Interviewer: Which surface of the target does this binder cover?

Designer: The target is PreQ(1) synthase from an Alphaproteobacteria bacterium. A helical minibinder of 63 residues lies across its N-terminal helix, the end of a later helix and several neighbouring loops. All structures and outcomes here are computed, and none has been checked by experiment.

Interviewer: The target sequence is: MDFLQRRGYLAVSPNPDPAKEYVATIEGKMDTGKIDVALRYVPDRDILDPGSFAAYLDVLGGMAWDSLEKAAVTIIDDINNEVVPRWARVVLSTKEGGTGYRHSVLLEDRQPKWANPALINRLKLH

The starting binder is: NKLEEQIEELKKKTEKLIEGKIEDYKKYGGKEPSEKTKEKLKELIAWLKKRLEENIEEAKKLN

Predicted complex (target, then binder):
Amino acid sequence: MDFLQRRGYLAVSPNPDPAKEYVATIEGKMDTGKIDVALRYVPDRDILDPGSFAAYLDVLGGMAWDSLEKAAVTIIDDINNEVVPRWARVVLSTKEGGTGYRHSVLLEDRQPKWANPALINRLKLH
Amino acid sequence: NKLEEQIEELKKKTEKLIEGKIEDYKKYGGKEPSEKTKEKLKELIAWLKKRLEENIEEAKKLN
Repeated sequence: MDFLQRRGYLAVSPNPDPAKEYVATIEGKMDTGKIDVALRYVPDRDILDPGSFAAYLDVLGGMAWDSLEKAAVTIIDDINNEVVPRWARVVLSTKEGGTGYRHSVLLEDRQPKWANPALINRLKLH
Repeated sequence: NKLEEQIEELKKKTEKLIEGKIEDYKKYGGKEPSEKTKEKLKELIAWLKKRLEENIEEAKKLN
């Protein structure tokens, strides 16, 4: 599966009101439920179909990843290229499976010069 | 060839995004947008072009 095929799973449609700044949240799972994924983003021109994101995560879960960090970087890059949001945050978390710890990776990205701290400060970490 | 087709599709996608942002700028920026607003658009276009270059390099690695 190359990056073009992978990104093809992400389906978008027009943002119903680009003049408003709002956060859309999609929560899913990958790697047979071992990894929780939370995507939050401020739409620009497009919104992401949640069902397509779930299918995308299923595809990613079937791939071999060097690390949770690499998977997180891949997801935010794909979102930035296909959805092109004003701002996005991706959080990947492993479930505690008898290891005595939980592993989380948080990534954020934004379009240049975009800022809305009032909106973002209202979000919980996650 | 396949590489040339992939590169052309990546360019077309980026051009559509840039055109869309220019249209948004005209629609939501008012008749005489500030210099700050114009600079935001220029930086966004540069950012989109940089992403295009990165995607082209990745496509070359596939072929």

Each candidate is compared with the template, the best design so far. Explain what K13H does to binding.

Designer: It is predicted to impair it. In the binder's first helix, Lys13 forms a salt bridge with target Glu82. Histidine instead hydrogen-bonds to the backbone of target Asn81. Being shorter and mostly neutral, it probably cannot make up for the lost charge pairing.

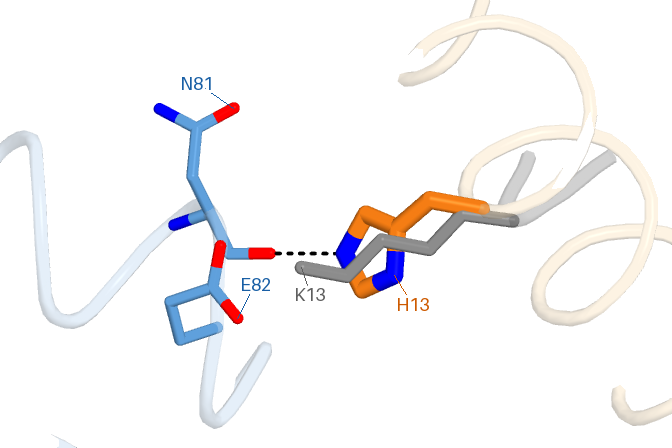
K13H beside target Asn81 and Glu82, with the old side chain gray, the new one orange and target residues blue. Here and below, any dashes link polar atoms that lie close in one sampled model; only those that persist from model to model count as bonds in the text.

Interviewer: Is L48I/R51F/N55I an upgrade over the template?

Designer: No, it's a large predicted downgrade, with no reliable placement on the target. All three sit in the second helix. Leu48 only grazes target Val84, but Arg51 hydrogen-bonds to the backbone of target Asn80, and Asn55 to target Arg7 and Asn81. The hydrophobic replacements cannot make those bonds, though this candidate cannot apportion the blame.

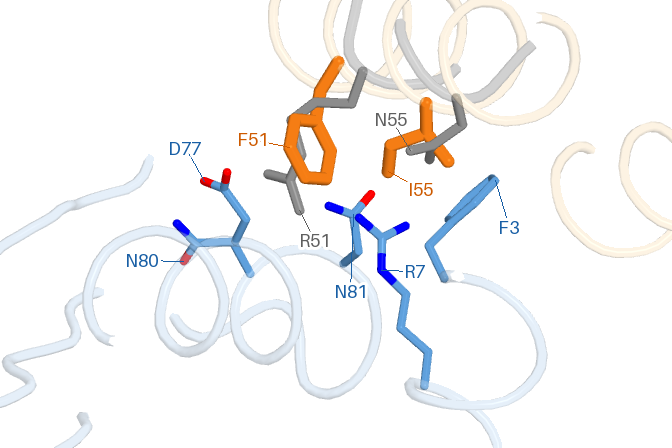
R51F and N55I overlaid on the template's pose, near target Phe3, Arg7, Asn80 and Asn81.

Interviewer: Does K21F reduce affinity?

Designer: No, it raises predicted affinity and joins the template. Lys21, in the first helix, lies against target Asp44 and Arg45, forming a salt bridge with the aspartate. Phenylalanine gives up that bridge, touches both residues and also reaches target Val84. The added hydrophobic contact seems worth more than the charge.

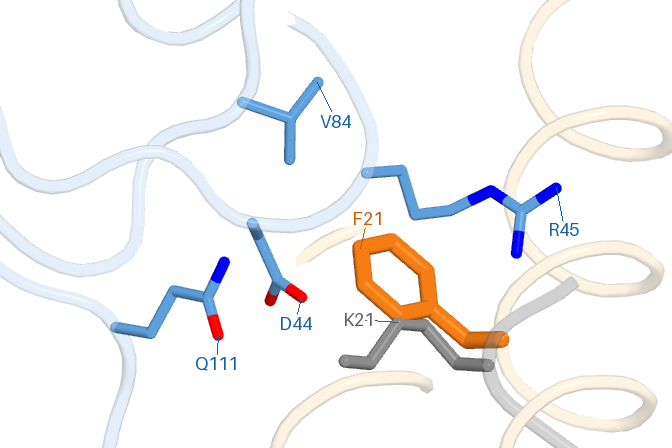
K21F with target Asp44, Arg45, Val84 and Gln111.

Interviewer: What does G20A/N55E/E58R do?

Designer: It severely impairs modelled binding, leaving no trustworthy complex. In the template, Gly20 makes a backbone hydrogen bond to target Arg45, while Asn55 and Glu58 rest on target Phe3. Alanine might crowd the first contact, glutamate alters the Asn55 hydrogen bonding, and arginine brings positive charge near target Arg7. Any of these could contribute.

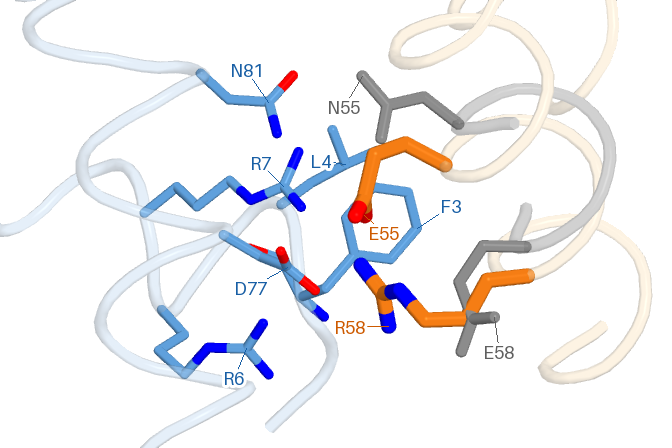
N55E and E58R overlaid on the template's pose, near target Phe3, Arg7 and Asn81.

Interviewer: Would K40Q be an upgrade?

Designer: Yes, a predicted upgrade, and it is carried forward. Lys40, in the second helix, only brushes the target loop from Pro112 to Trp114. Glutamine settles against target Lys113 and hydrogen-bonds to its backbone, so a neutral amide may suit this positive neighbour better. Elsewhere, binder Ser34 meets target Ala19, and binder Lys36 pairs with target Asp44, albeit near positive Arg86. Binder Trp47 loses contact with target Gln111.

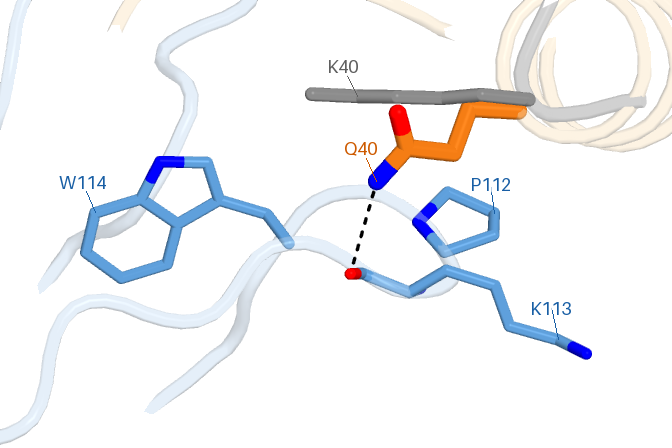
K40Q beside target Pro112, Lys113 and Trp114.

Interviewer: Does W47Y lower affinity?

Designer: No, predicted affinity stays about the same, so the template keeps Trp47. This second-helix residue touches target Asn80 and Pro112. The smaller tyrosine retains only the proline, while binder Arg51 gains a hydrogen bond to the Asn80 backbone, which may compensate.

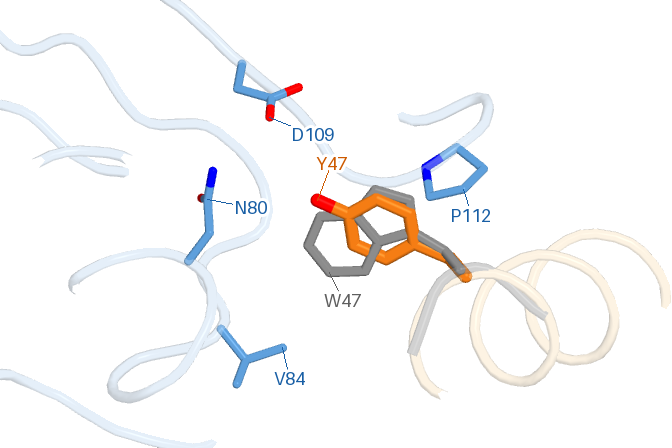
W47Y with target Asn80, Val84, Asp109 and Pro112.

Interviewer: Explain the effect of E43M.

Designer: It leaves modelled binding essentially unchanged and isn't kept. Glu43, in the second helix, lies on target Pro112 and Lys113, with a salt bridge to the lysine. Methionine preserves the packing without the bridge, and binder Ser34 and Lys36 gain hydrogen bonds to the target's Pro18 backbone and Gln111, respectively. The bridge looks dispensable.

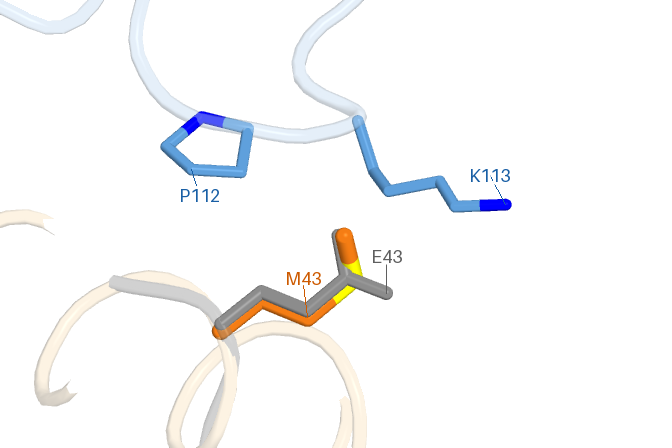
E43M against target Pro112 and Lys113.

Interviewer: Is N55I alone an upgrade?

Designer: No, it's a steep predicted downgrade, and no dependable binding arrangement emerges. Isoleucine is similar in size to Asn55 but has no amide to hydrogen-bond with target Arg7 and Asn81. Hydrophobic bulk beside target Phe3 is apparently no substitute.

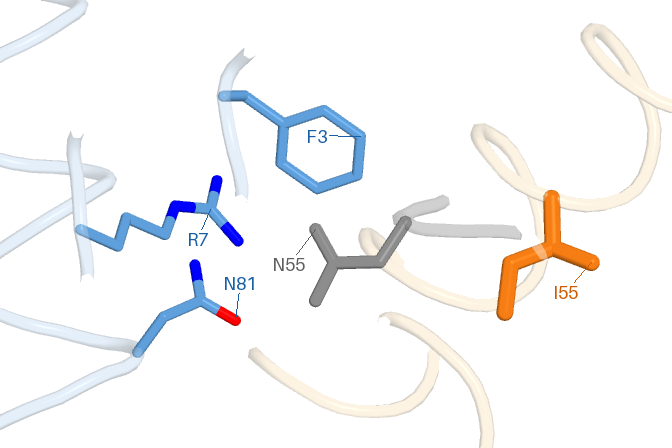
N55I overlaid on the template's pose, near target Phe3, Arg7 and Asn81.

Interviewer: Does Q40Y reduce affinity?

Designer: No, predicted affinity holds roughly level, and Gln40 stays. Tyrosine trades the bond to the target's Lys113 backbone for one to Gln111, and rests against Lys113 and Trp114. Meanwhile, binder Ser34 leaves target Ala19, and binder Lys36 parts from target Asp44 and Arg86. The gains and losses seem to cancel.

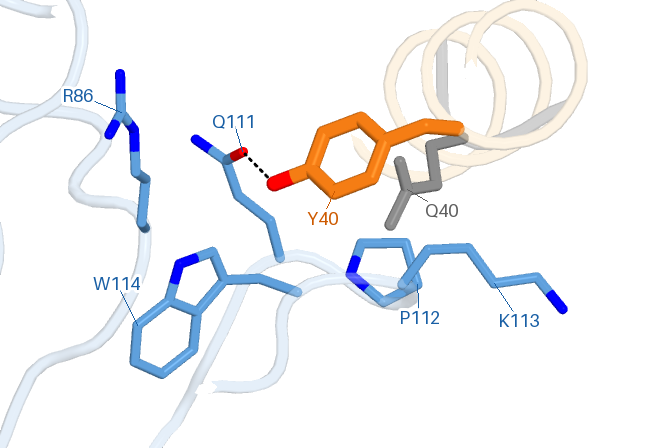
Q40Y with target Arg86, Gln111, Lys113 and Trp114.

Interviewer: What does G20Q/S34V/R51S do to binding?

Designer: It greatly impairs predicted binding, and the binder's position becomes uncertain. Glutamine adds bulk where Gly20 bonds to target Arg45. Valine puts a branched side chain where loop residue Ser34 meets target Ala19. Serine is probably too short to reach target Asn80, and cannot replace the salt bridge Arg51 now makes with target Asp77. Their separate effects are unknown.

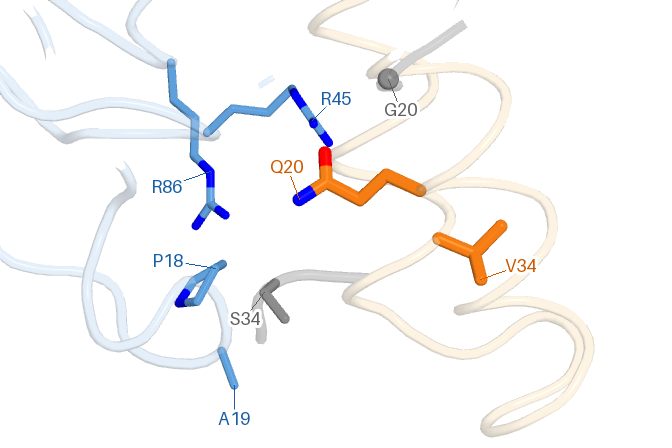
S34V and G20Q overlaid on the template's pose, near target Pro18, Ala19, Arg45 and Arg86.

Interviewer: Is E9M/E43A/R51M an upgrade?

Designer: Yes, the prediction improves, and all three enter the template. Glu9, in the first helix, has no lasting target contact, whereas methionine reaches target Leu4. Ala43 still touches target Pro112 and Lys113, and Met51 still touches target Asn80, although both positions lose their salt bridges. Binder Trp47 also regains target Gln111. Better nonpolar packing may explain the gain, but no single mutation can take the credit.

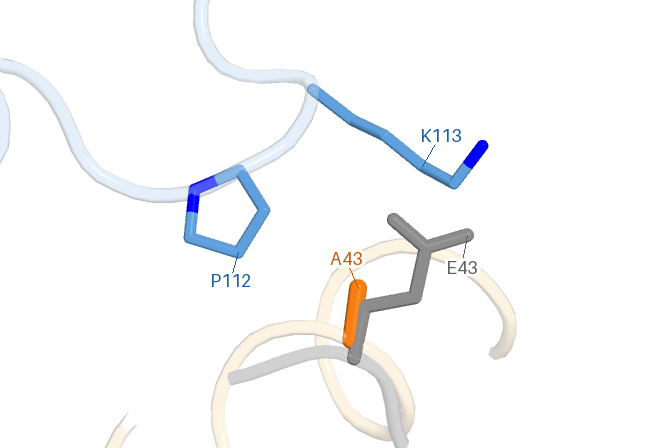
E43A beside target Pro112 and Lys113.

Interviewer: Does E35P cost any affinity?

Designer: No, it leaves predicted affinity about as it is, and isn't adopted. Neither glutamate nor proline at this loop position keeps steady contact with the target. Binder Pro33 gains contact with target Ala19 as binder Ser34 loses a hydrogen bond to that residue's backbone, apparently an even exchange.

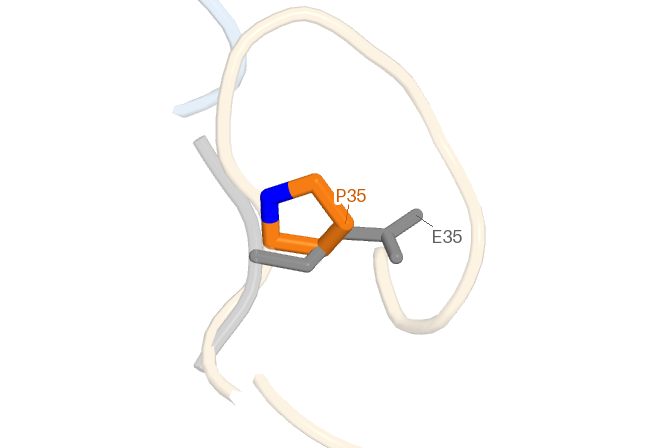
E35P, with no target residue close enough to be drawn.

Interviewer: Explain what W47Y does in the current template.

Designer: It sharply impairs modelled binding, with no convincing complex. Trp47 now spans target Asn80, Gln111 and Pro112. When tyrosine was tolerated, binder Arg51 could hydrogen-bond to the Asn80 backbone, which the Met51 side chain cannot do. That may leave the larger ring indispensable, although positions 9 and 43 have changed too. A harmless mutation in one template can be costly in another.

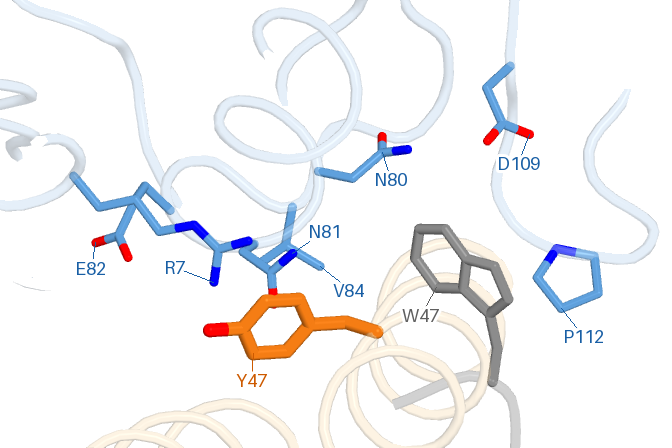
W47Y overlaid on the template's pose, near target Asn80, Val84 and Pro112.

Interviewer: Is A59V an upgrade?

Designer: No, it's a sideways move in the predictions, so Ala59 remains. Late in the second helix, alanine and valine both rest on target Phe3. Slightly more hydrophobic bulk seems to fit without adding anything.

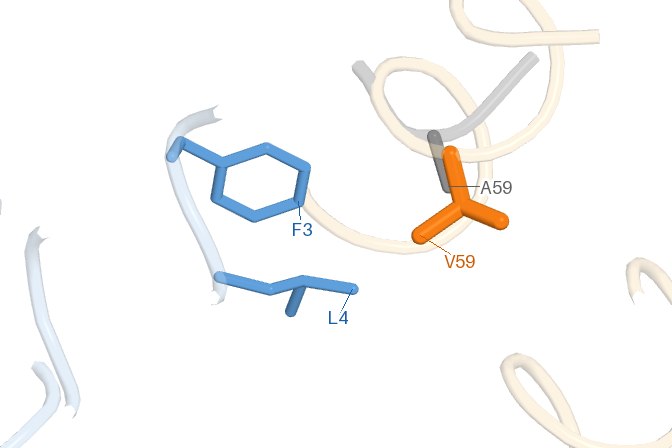
A59V beside target Phe3 and Leu4.

Interviewer: Does A59D reduce affinity?

Designer: Yes, predicted affinity falls greatly, and the binder has no reliable placement. Aspartate would put a carboxylate where Ala59 touches the ring of target Phe3. Since valine fits, the likely trouble is shielding a charge from water, more than size.

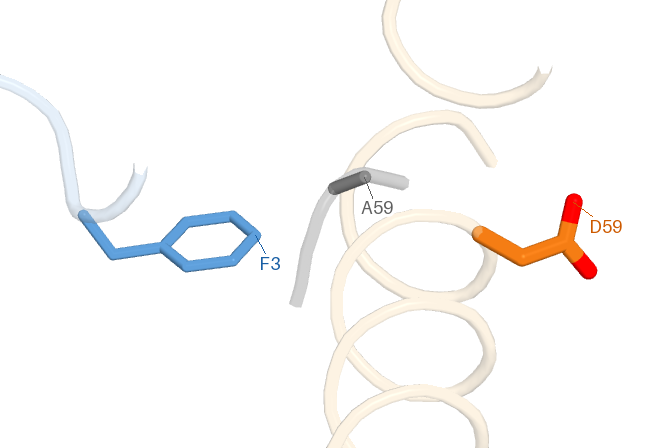
A59D overlaid on the template's pose, beside target Phe3.

Interviewer: What does E58K do?

Designer: It leaves computed binding about the same, and Glu58 stays. Both side chains lie against target Phe3, presumably through their carbon stems. Lysine also brings its charge close to target Arg7, with no evident net penalty.

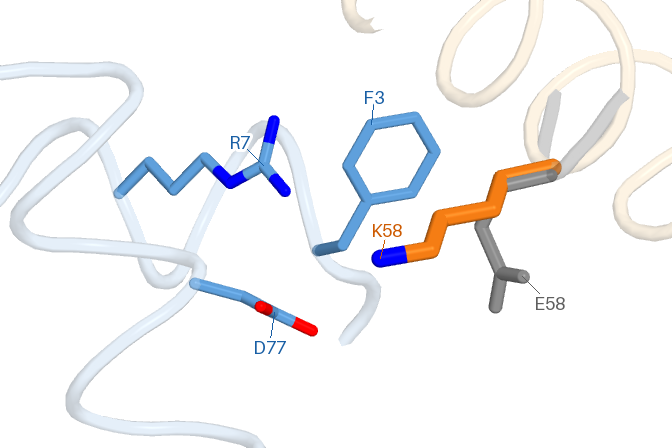
E58K with target Phe3, Arg7 and Asp77.

Interviewer: Is N55A an upgrade?

Designer: No, it's a major predicted downgrade, without a credible docked structure. Alanine removes the hydrogen bonds from Asn55 to target Arg7 and Asn81 and offers less surface to target Phe3. With both a small and a bulkier nonpolar residue faring badly, the amide itself appears to matter.

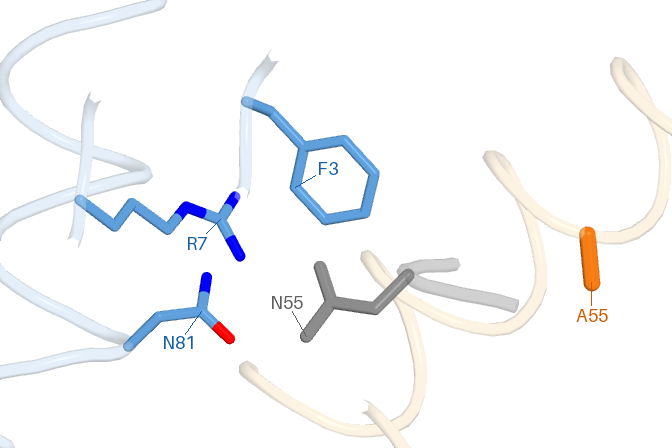
N55A overlaid on the template's pose, near target Phe3, Arg7 and Asn81.

Interviewer: Which design comes out best overall?

Designer: The one carrying E9M/K21F/K40Q/E43A/R51M. Its predicted binding is far better than the starting binder's, and its interface is modelled with confidence.

Its sequence is: NKLEEQIEMLKKKTEKLIEGFIEDYKKYGGKEPSEKTKEQLKALIAWLKKMLEENIEEAKKLN

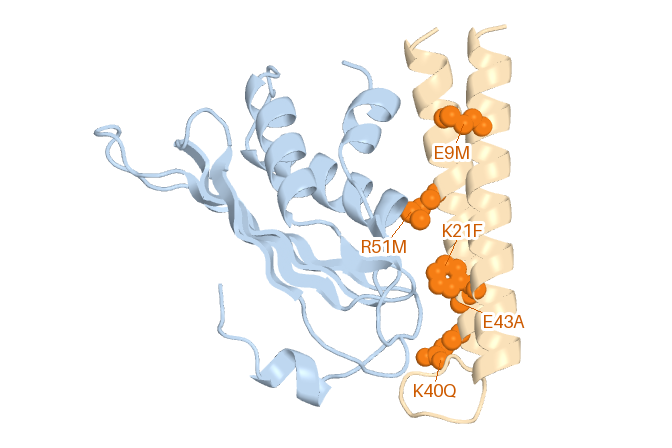
The whole final complex, with the target pale blue, the binder pale orange and side chains that differ from the start as orange spheres.

Interviewer: What does this target want from a binder?

Designer: The predictions favor a few well-placed polar groups amid nonpolar packing. On the binder, they favor Asn55 for hydrogen bonds to target Arg7 and Asn81, Lys13 opposite target Glu82, and Phe21 reaching target Val84. Position 40 does well with a neutral hydrogen bonder, glutamine or tyrosine, by target Lys113. Trp47 is the safer ring over target Pro112, and position 59 suits a small hydrophobic residue against target Phe3. Met9, Ala43 and Met51 are supported as a group, while positions 35 and 58 tolerate the changes tried.

The predictions argue against replacing Asn55, putting histidine at 13 or aspartate at 59, and shrinking Trp47 in the final design. Keeping Gly20 is prudent, though it is only ever changed alongside other residues.